Engineer: The target is a carboxyltransferase domain-containing protein from Actinomycetes.

Target sequence: MIEVLATGPLVTIQDLGRPGWASVGVGRSGAADRAALTLANRLVANPEGAAALEVLFGGLVISARRHVWLALSGAPAPATVDGAPVGHHAVFPLAPGERLRLGRPDSGLRTYLAVRGGIDVPPVLGSRSRDTLSGIGPDPLRAGALLPVGPEPGELPLVDQAPVPVPPGGPVTLRAVRGPRDRFLTDPRALERDGWVVSTRADRIGLRLTGRTVAAGADAGGMASEGLTRGAVQLPPGGEPVVFLADHPTTGGYPVIAVLLDADADRAAQLRPGQAVRIRLLDPDSTHG

Starting minibinder: LREYNPKVPDEENIAAMILHELGSLGFKTPEIAREAARIMREYFPDYKDVPQEYEDHWLKELQ

Folding the sequences together gives this model.
Amino acid sequence: MIEVLATGPLVTIQDLGRPGWASVGVGRSGAADRAALTLANRLVANPEGAAALEVLFGGLVISARRHVWLALSGAPAPATVDGAPVGHHAVFPLAPGERLRLGRPDSGLRTYLAVRGGIDVPPVLGSRSRDTLSGIGPDPLRAGALLPVGPEPGELPLVDQAPVPVPPGGPVTLRAVRGPRDRFLTDPRALERDGWVVSTRADRIGLRLTGRTVAAGADAGGMASEGLTRGAVQLPPGGEPVVFLADHPTTGGYPVIAVLLDADADRAAQLRPGQAVRIRLLDPDSTHG
Amino acid sequence: LREYNPKVPDEENIAAMILHELGSLGFKTPEIAREAARIMREYFPDYKDVPQEYEDHWLKELQ
Repeated sequence: MIEVLATGPLVTIQDLGRPGWASVGVGRSGAADRAALTLANRLVANPEGAAALEVLFGGLVISARRHVWLALSGAPAPATVDGAPVGHHAVFPLAPGERLRLGRPDSGLRTYLAVRGGIDVPPVLGSRSRDTLSGIGPDPLRAGALLPVGPEPGELPLVDQAPVPVPPGGPVTLRAVRGPRDRFLTDPRALERDGWVVSTRADRIGLRLTGRTVAAGADAGGMASEGLTRGAVQLPPGGEPVVFLADHPTTGGYPVIAVLLDADADRAAQLRPGQAVRIRLLDPDSTHG
Repeated sequence: LREYNPKVPDEENIAAMILHELGSLGFKTPEIAREAARIMREYFPDYKDVPQEYEDHWLKELQ
């Protein structure tokens, strides 16, 4: 059992989501930054899709009722166990009665906390993720919550730290593939212009880019609904693009003019308001690594 | 909800974004809207624009 003593602004339980429900209007959801979730799980020798905590902008305080192994990834929040610093992207113990405290991250937004054994709450439709759009999955945590921890998988590996870059605080380039509806644009490369910044209109569903607008042709407003994916860049009326994230709707009625690469959708989930964004559009054949 | 403002401290823009994210949980009941307001007062005490419009909106939808 892990006891939640304080949450900060928002803590949800996330795994890699619930695929296969789009036909009934239920999106996948899952960790907004999937690479960060899988890293934290690997550090504690969990299956990569084990449920962990997604902590928006720090402030989490927990204790444990037994000795547990923990790892933190994603946005680099200063962290202490009873006042002693613990490392980011590192495995560390939490003994019974000790308190882990997360500060506010130095950069990025979402920090992931994995516990060896995983967060063992009942799944809903095959996943322990909270989908903030549909409301499916465990409620956001409150102080006083008790979280069951699952059985520890096999032997703990000897990996004790990972030298992985953290989300940057400065300008970010996001890679995307053009289309499928970029034919509605007067300039199909308009997204590559300088001047995009992240707006305050950002959450697990998506983020809006502002500072510029993208012009659409006369026919753009007549579209039927089409399927959406994580990383889709949608052009609504007014010309300020929306980058869809983990809790995106399953369909939308505005053109999708680009799709981020998966790694760049992970980076997008860590962008703060005012952070400068450049989009680099790749031709379909140039995405081969 | 406030738009991004480059003339205020970064923390004020982050607070506005976090309030937007709390709204994505759905201000579906007065209790959720009050919880969002409590969170904002606790973690962003200098952020004065707790939007009564979200709380009032949910009260109307519950009627």

Analyst: All structures and binding outcomes here are computed predictions rather than measurements.

Engineer: What happens with binder Glu21 to Arg and Phe44 to Lys?

Analyst: Predicted binding is far weaker, with no reliable placement on the target. Glu21, in helix 1, forms a salt bridge with target Arg110, which arginine would probably repel. Lysine at loop position 44 also removes an aromatic ring from target Pro9 and Phe57. Either could be responsible.

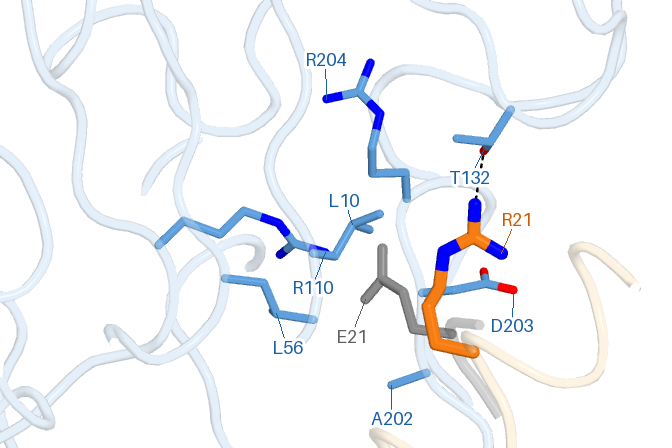
Glu21 to Arg near target Arg110, Asp203 and Arg204, with the old side chain gray, the new one orange and target residues blue. Dashes in these pictures mark polar contacts in a single prediction; a bond that most other predictions lack is treated as absent in the text.

Engineer: And Ala16 to Gln with Arg41 to Lys?

Analyst: This mutant outperforms in silico and becomes the current lead. Position 16 rests against target Thr200 before and after, while position 41, in helix 2, has no lasting contact. Nearby, binder Met40 gains target Pro9 and binder Tyr43 hydrogen-bonds to the target's Gly59 backbone, but other contacts disappear, leaving the cause unclear.

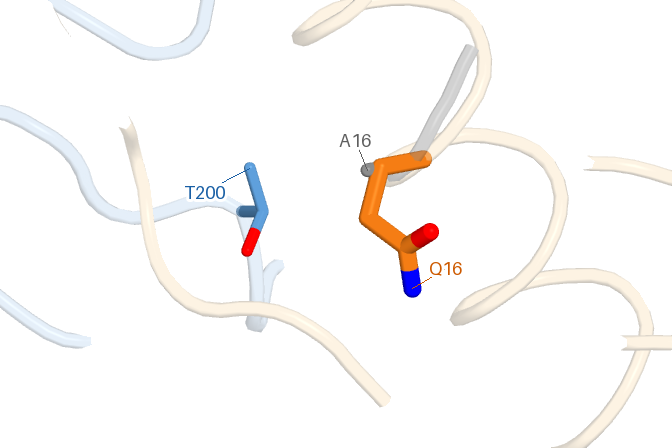
Ala16 to Gln beside target Thr200.

Engineer: How about Asn13 to Arg and His20 to Asn, both in helix 1?

Analyst: They are expected to hurt badly. Arg13 adds a hydrogen bond to the target's Pro273 backbone, but Asn20 trades histidine's packing and hydrogen bond with target Asp203 for a bond to the Thr200 backbone. The binder shifts, and its Glu21 loses the bridge to target Arg110, which may be the larger cost.

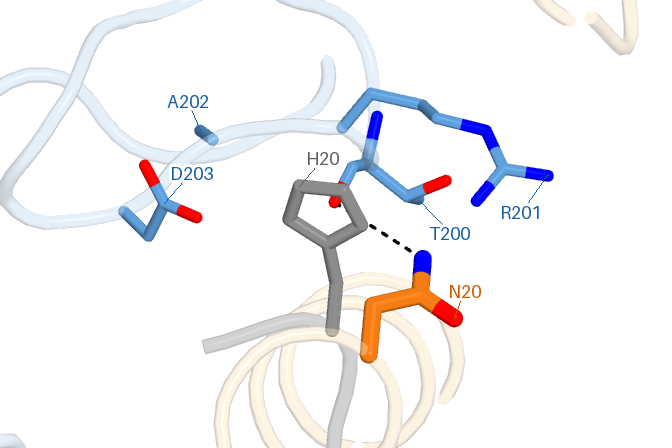
His20 to Asn with target Thr200, Arg201, Ala202 and Asp203.

Engineer: What about Ala15 to Val with Gln16 to Asp?

Analyst: The pair is predicted to bind much more weakly. Position 15 still makes no consistent contact, and Asp16 still meets target Thr200. Yet binder Glu11, Asn13 and Ile14 lose contacts with target Arg104, Pro273 and Arg272, respectively. Valine and aspartate both favor helices less than the residues they replace, so helix 1 may be disturbed.

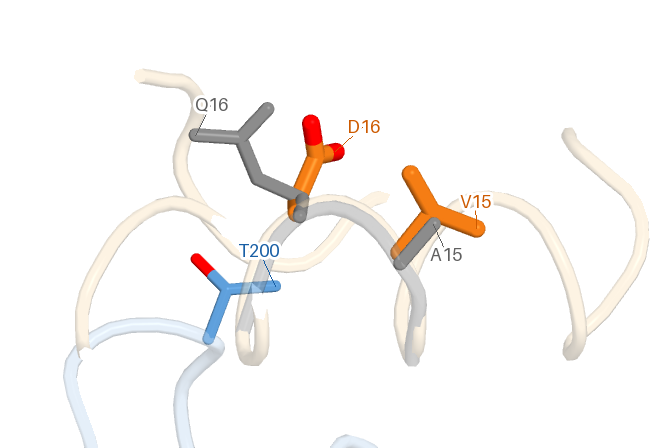
Gln16 to Asp and Ala15 to Val, with target Thr200.

Engineer: How do His20 to Lys and Ala36 to Tyr fare?

Analyst: Predicted binding is stronger, making this the current lead. Lys20 leaves target Asp203 to hydrogen-bond with Thr200, despite the like charge of Arg201 nearby. In helix 2, where Ala36 had no stable contact, tyrosine grazes target Pro9, Leu10, Pro140 and Leu141. Binder Glu35 also gains a salt bridge to target Arg142. Neither edit can take the credit alone.

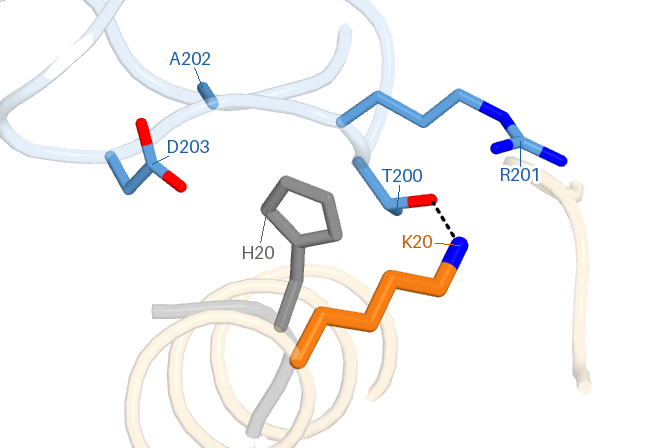
His20 to Lys among target Thr200, Arg201 and Asp203.

Engineer: Suppose we make Asn13 to Tyr, Leu25 to Phe and Lys28 to Arg.

Analyst: That underperforms severely in silico, and its position is uncertain. In the current lead, Asn13 lies against target Thr200 and Pro273, Leu25 meets Thr132, and loop residue Lys28 pairs with Asp139. Arginine preserves that charge, so crowding by the aromatic rings seems likelier.

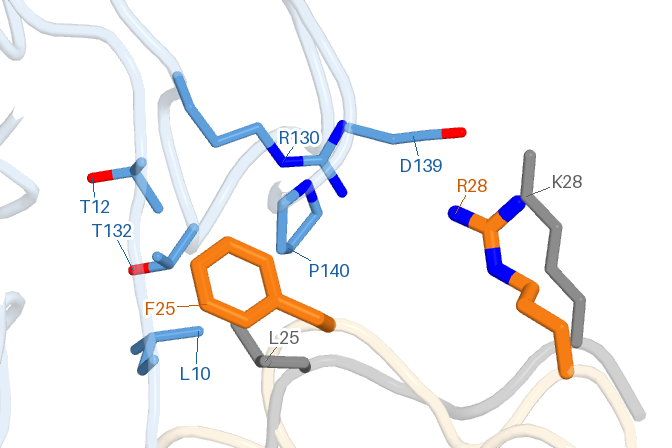
Leu25 to Phe and Lys28 to Arg near target Thr132, Asp139 and Pro140.

Engineer: What of Leu25 to Ile with Ile39 to Leu?

Analyst: Binding is predicted to be much weaker, without a dependable pose. Leu25 touches target Thr132, and Ile39, in helix 2, touches target Gly8. Both swaps preserve size and hydrophobicity, so branching may matter, though the contacts don't explain so large a drop.

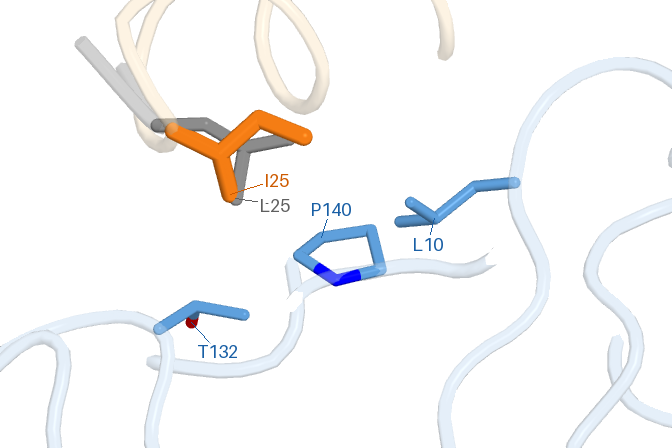
Leu25 to Ile near target Leu10, Thr132 and Pro140.

Engineer: And Glu3 to Arg, Ile14 to Leu and Leu25 to Arg?

Analyst: These are expected to hurt greatly, and no clear binding mode emerges. Glu3, in the opening loop, pairs with target Arg201, so reversing its charge invites repulsion. Leucine reshapes the side chain nestled against target Phe57, Arg272 and Pro273, while Arg25 puts charge where leucine packed.

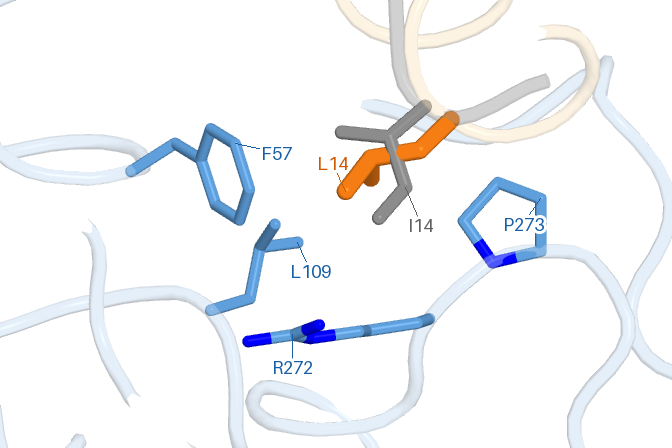
Ile14 to Leu beside target Phe57, Leu109, Arg272 and Pro273.

Engineer: What does Glu3 to Ala with Glu21 to Arg give?

Analyst: Far weaker predicted binding, with the binder's placement unresolved. The edits remove the acidic partners of target Arg201 and Arg110. Glu21 also accepts a hydrogen bond from the target's Arg204 backbone, a role arginine's side chain cannot fill.

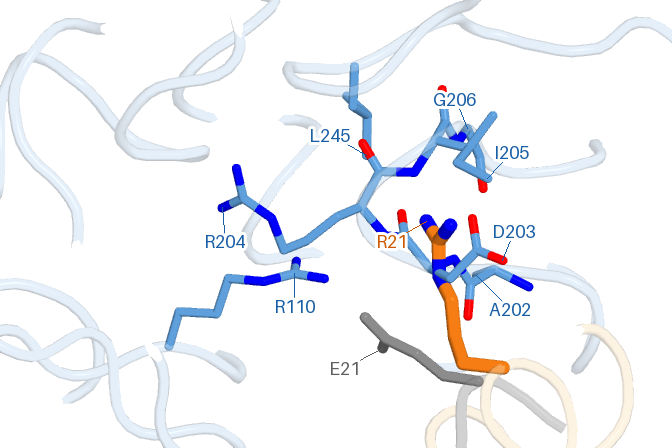
Glu21 to Arg, overlaid on the earlier design's pose, near target Arg110, Asp203 and Arg204.

Engineer: How about Tyr4 to His, Gln16 to Thr and Tyr43 to Leu?

Analyst: The mutant underperforms by a wide margin in silico and lacks a trustworthy pose. Tyr43 lies against target Pro9 and Arg104 and hydrogen-bonds to the Phe57 and Gly59 backbones; leucine has neither its ring nor its hydroxyl. Histidine offers less surface than Tyr4 to target Pro273 and Gly274, and threonine, beside target Thr200, may strain helix 1.

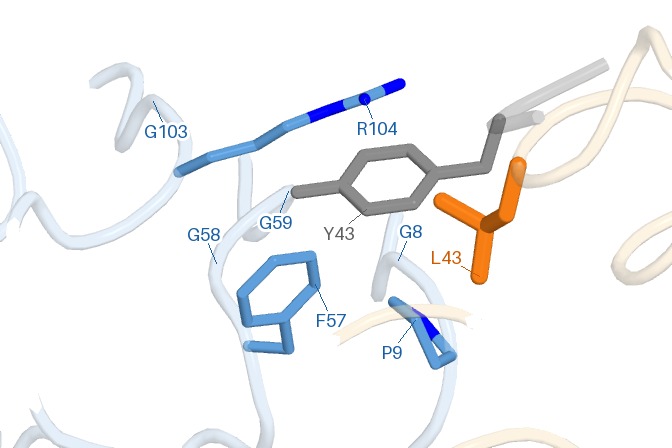
Tyr43 to Leu, overlaid on the earlier design's pose, near target Pro9, Phe57, Gly59 and Arg104.

Engineer: What follows from Glu3 to Asp, Ile18 to Phe and Glu21 to Asp?

Analyst: It is predicted to bind far more weakly, with no settled orientation. The aspartates keep their charge but may fall short of target Arg201 and Arg110. Ile18, in helix 1, fits against the target's hydrophobic Pro9, Leu56 and Phe57, where phenylalanine could be too bulky.

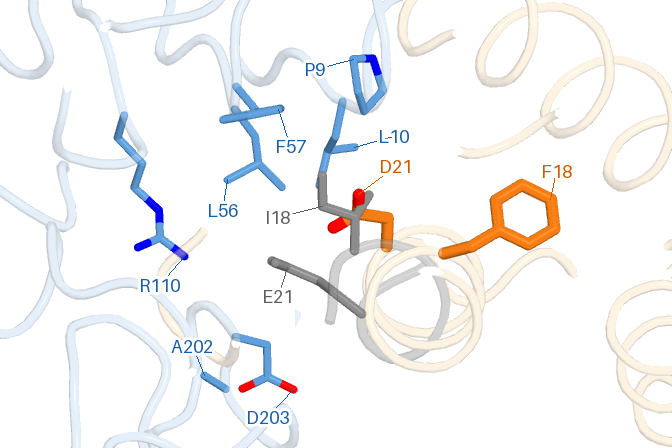
Glu21 to Asp and Ile18 to Phe, overlaid on the earlier design's pose, near target Leu56, Phe57 and Arg110.

Engineer: And Glu11 to Phe with Ile18 to Val?

Analyst: Predicted binding weakens sharply, and the docking is unreliable. Phenylalanine cannot replace Glu11's salt bridge to target Arg104. Valine, a carbon smaller than isoleucine, may underfill the patch around target Leu56 and Phe57.

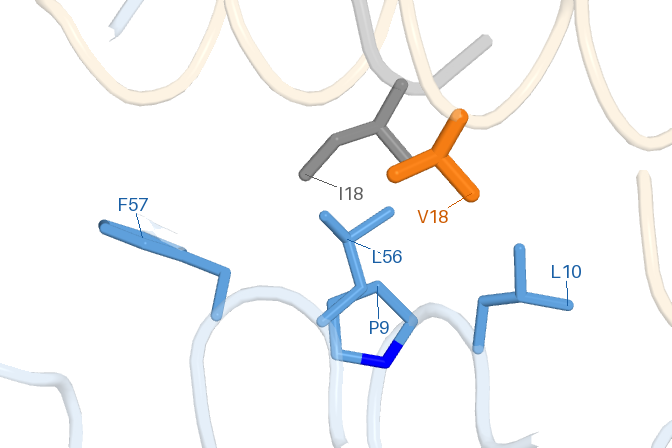
Ile18 to Val against target Pro9, Leu10, Leu56 and Phe57.

Engineer: What about Tyr4 to Asp and Asn13 to Ser?

Analyst: They are expected to hurt considerably, leaving no convincing complex. Both original residues lie against target Thr200 and Pro273. Proline makes a good seat for an aromatic ring, and these smaller, polar replacements probably cover it poorly.

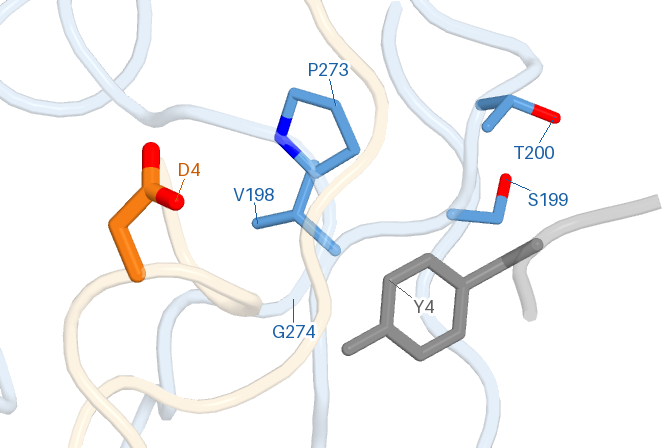
Tyr4 to Asp, overlaid on the earlier design's pose, near target Thr200, Pro273 and Gly274.

Engineer: How does Ile18 to Phe do alongside Ile32 to Ser?

Analyst: It underperforms heavily in silico, with no well-defined pose. Ile32, in helix 2, only brushes target Arg142, so suspicion falls on phenylalanine crowding target Pro9, Leu56 and Phe57. Serine could also weaken the binder's own fold.

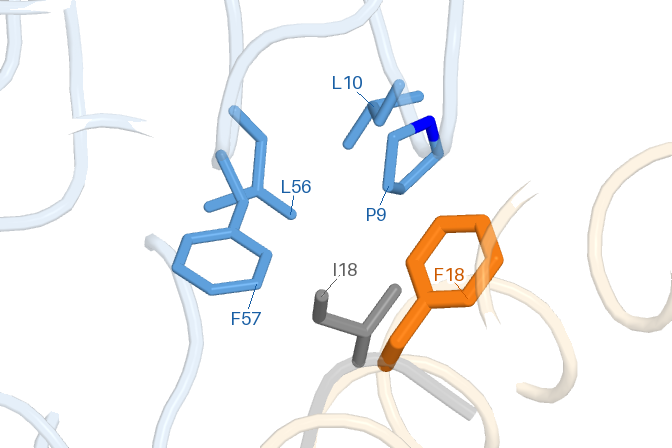
Ile18 to Phe against target Pro9, Leu10, Leu56 and Phe57.

Engineer: And Glu3 to Arg with Met17 to Thr?

Analyst: This mutant is predicted to bind much more weakly and cannot be placed with confidence. Met17 extends from helix 1 to target Leu109, Thr200, Ala202 and Pro273, a span that short, polar threonine is unlikely to fill. Arg3 again replaces the acidic partner of target Arg201.

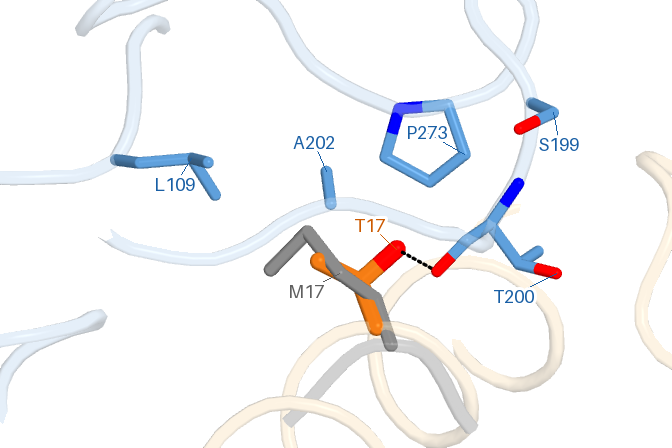
Met17 to Thr among target Leu109, Thr200, Ala202 and Pro273.

Engineer: What happens with Lys7 to Glu, Gln16 to Ala and Lys20 to His?

Analyst: Predicted binding is stronger, and this becomes the current lead. The restored His20 packs along target Arg201 and Ala202 and hydrogen-bonds to Asp203, removing lysine's like-charge encounter with Arg201. Ala16 keeps the contact with target Thr200. Loop position 7 has no persistent contact either way, though glutamate may suit this arginine-rich surface. Their separate contributions are unknown.

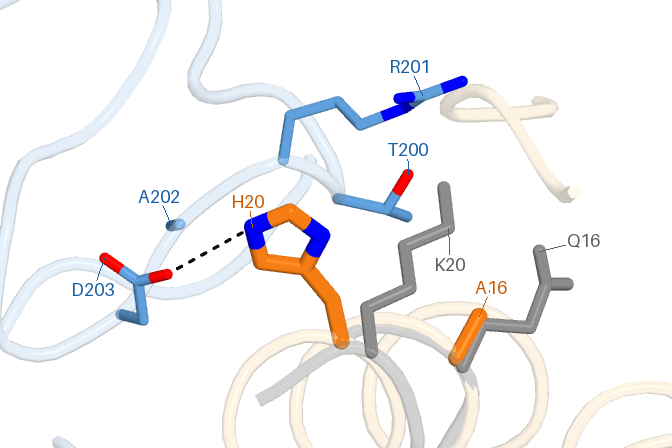
Lys20 to His and Gln16 to Ala, with target Thr200, Arg201, Ala202 and Asp203.

Engineer: What about His20 to Ala with Leu22 to Lys?

Analyst: The pair is expected to hurt substantially. Ala20 loses histidine's contacts, including the bond to target Asp203. Leu22, in helix 1, packed against target Leu10, whereas charged lysine only skims that hydrophobic spot. Binder Tyr4 also loses its backbone hydrogen bond to target Thr200.

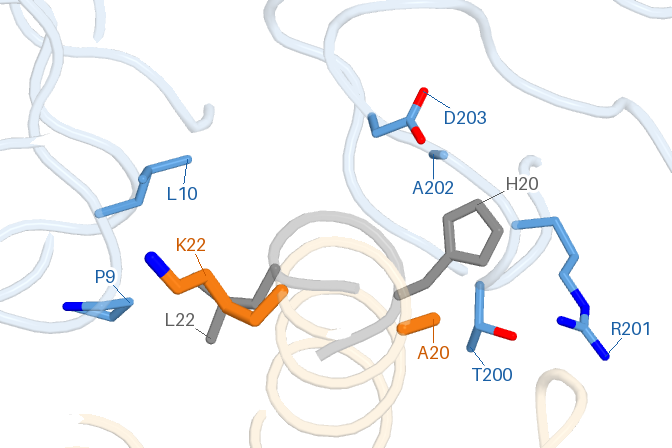
His20 to Ala and Leu22 to Lys near target Pro9, Leu10 and Asp203.

Engineer: Which design comes out best overall?

Analyst: The current lead, which is predicted to bind far more tightly than the start, with a confidently modelled interface. Its net edits are Lys7 to Glu, Ala36 to Tyr and Arg41 to Lys. All lie outside the main contacts, suggesting an indirect benefit.

Final sequence: LREYNPEVPDEENIAAMILHELGSLGFKTPEIAREYARIMKEYFPDYKDVPQEYEDHWLKELQ

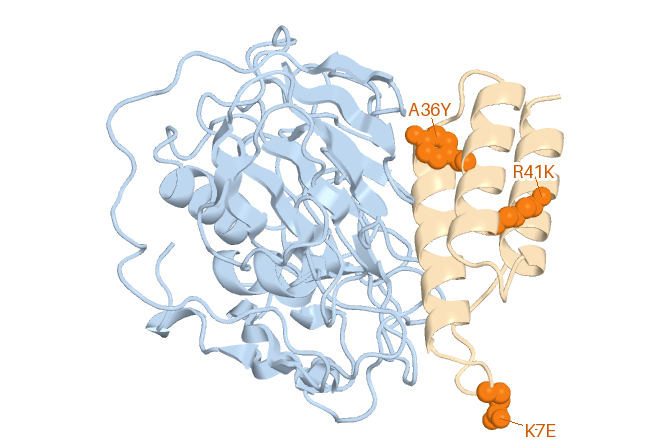
The final complex, with the target pale blue, the binder pale orange and side chains that differ from the start as orange spheres.

Engineer: So what does this target want from a binder?

Analyst: The predictions favor hydrophobic Ile14, Met17, Ile18, Leu22 and Leu25 along helix 1, covering the target surface around Pro9, Leu10, Phe57, Leu109, Thr132 and Pro273. Around them, they favor binder Glu3, Glu11 and Glu21 facing target Arg201, Arg104 and Arg110, and Lys28 facing target Asp139. Binder Tyr4 supplies a ring against target Pro273, while Tyr43 and Phe44 meet target Phe57. Position 20 appears to want a far-reaching hydrogen bonder, with histidine in the best design and lysine tolerated.

They disfavor reversing or shortening those glutamates, losing the aromatic rings, resizing Ile18, and reshaping or charging the hydrophobic face. Because every mutant combines edits, each single-position preference remains an inference.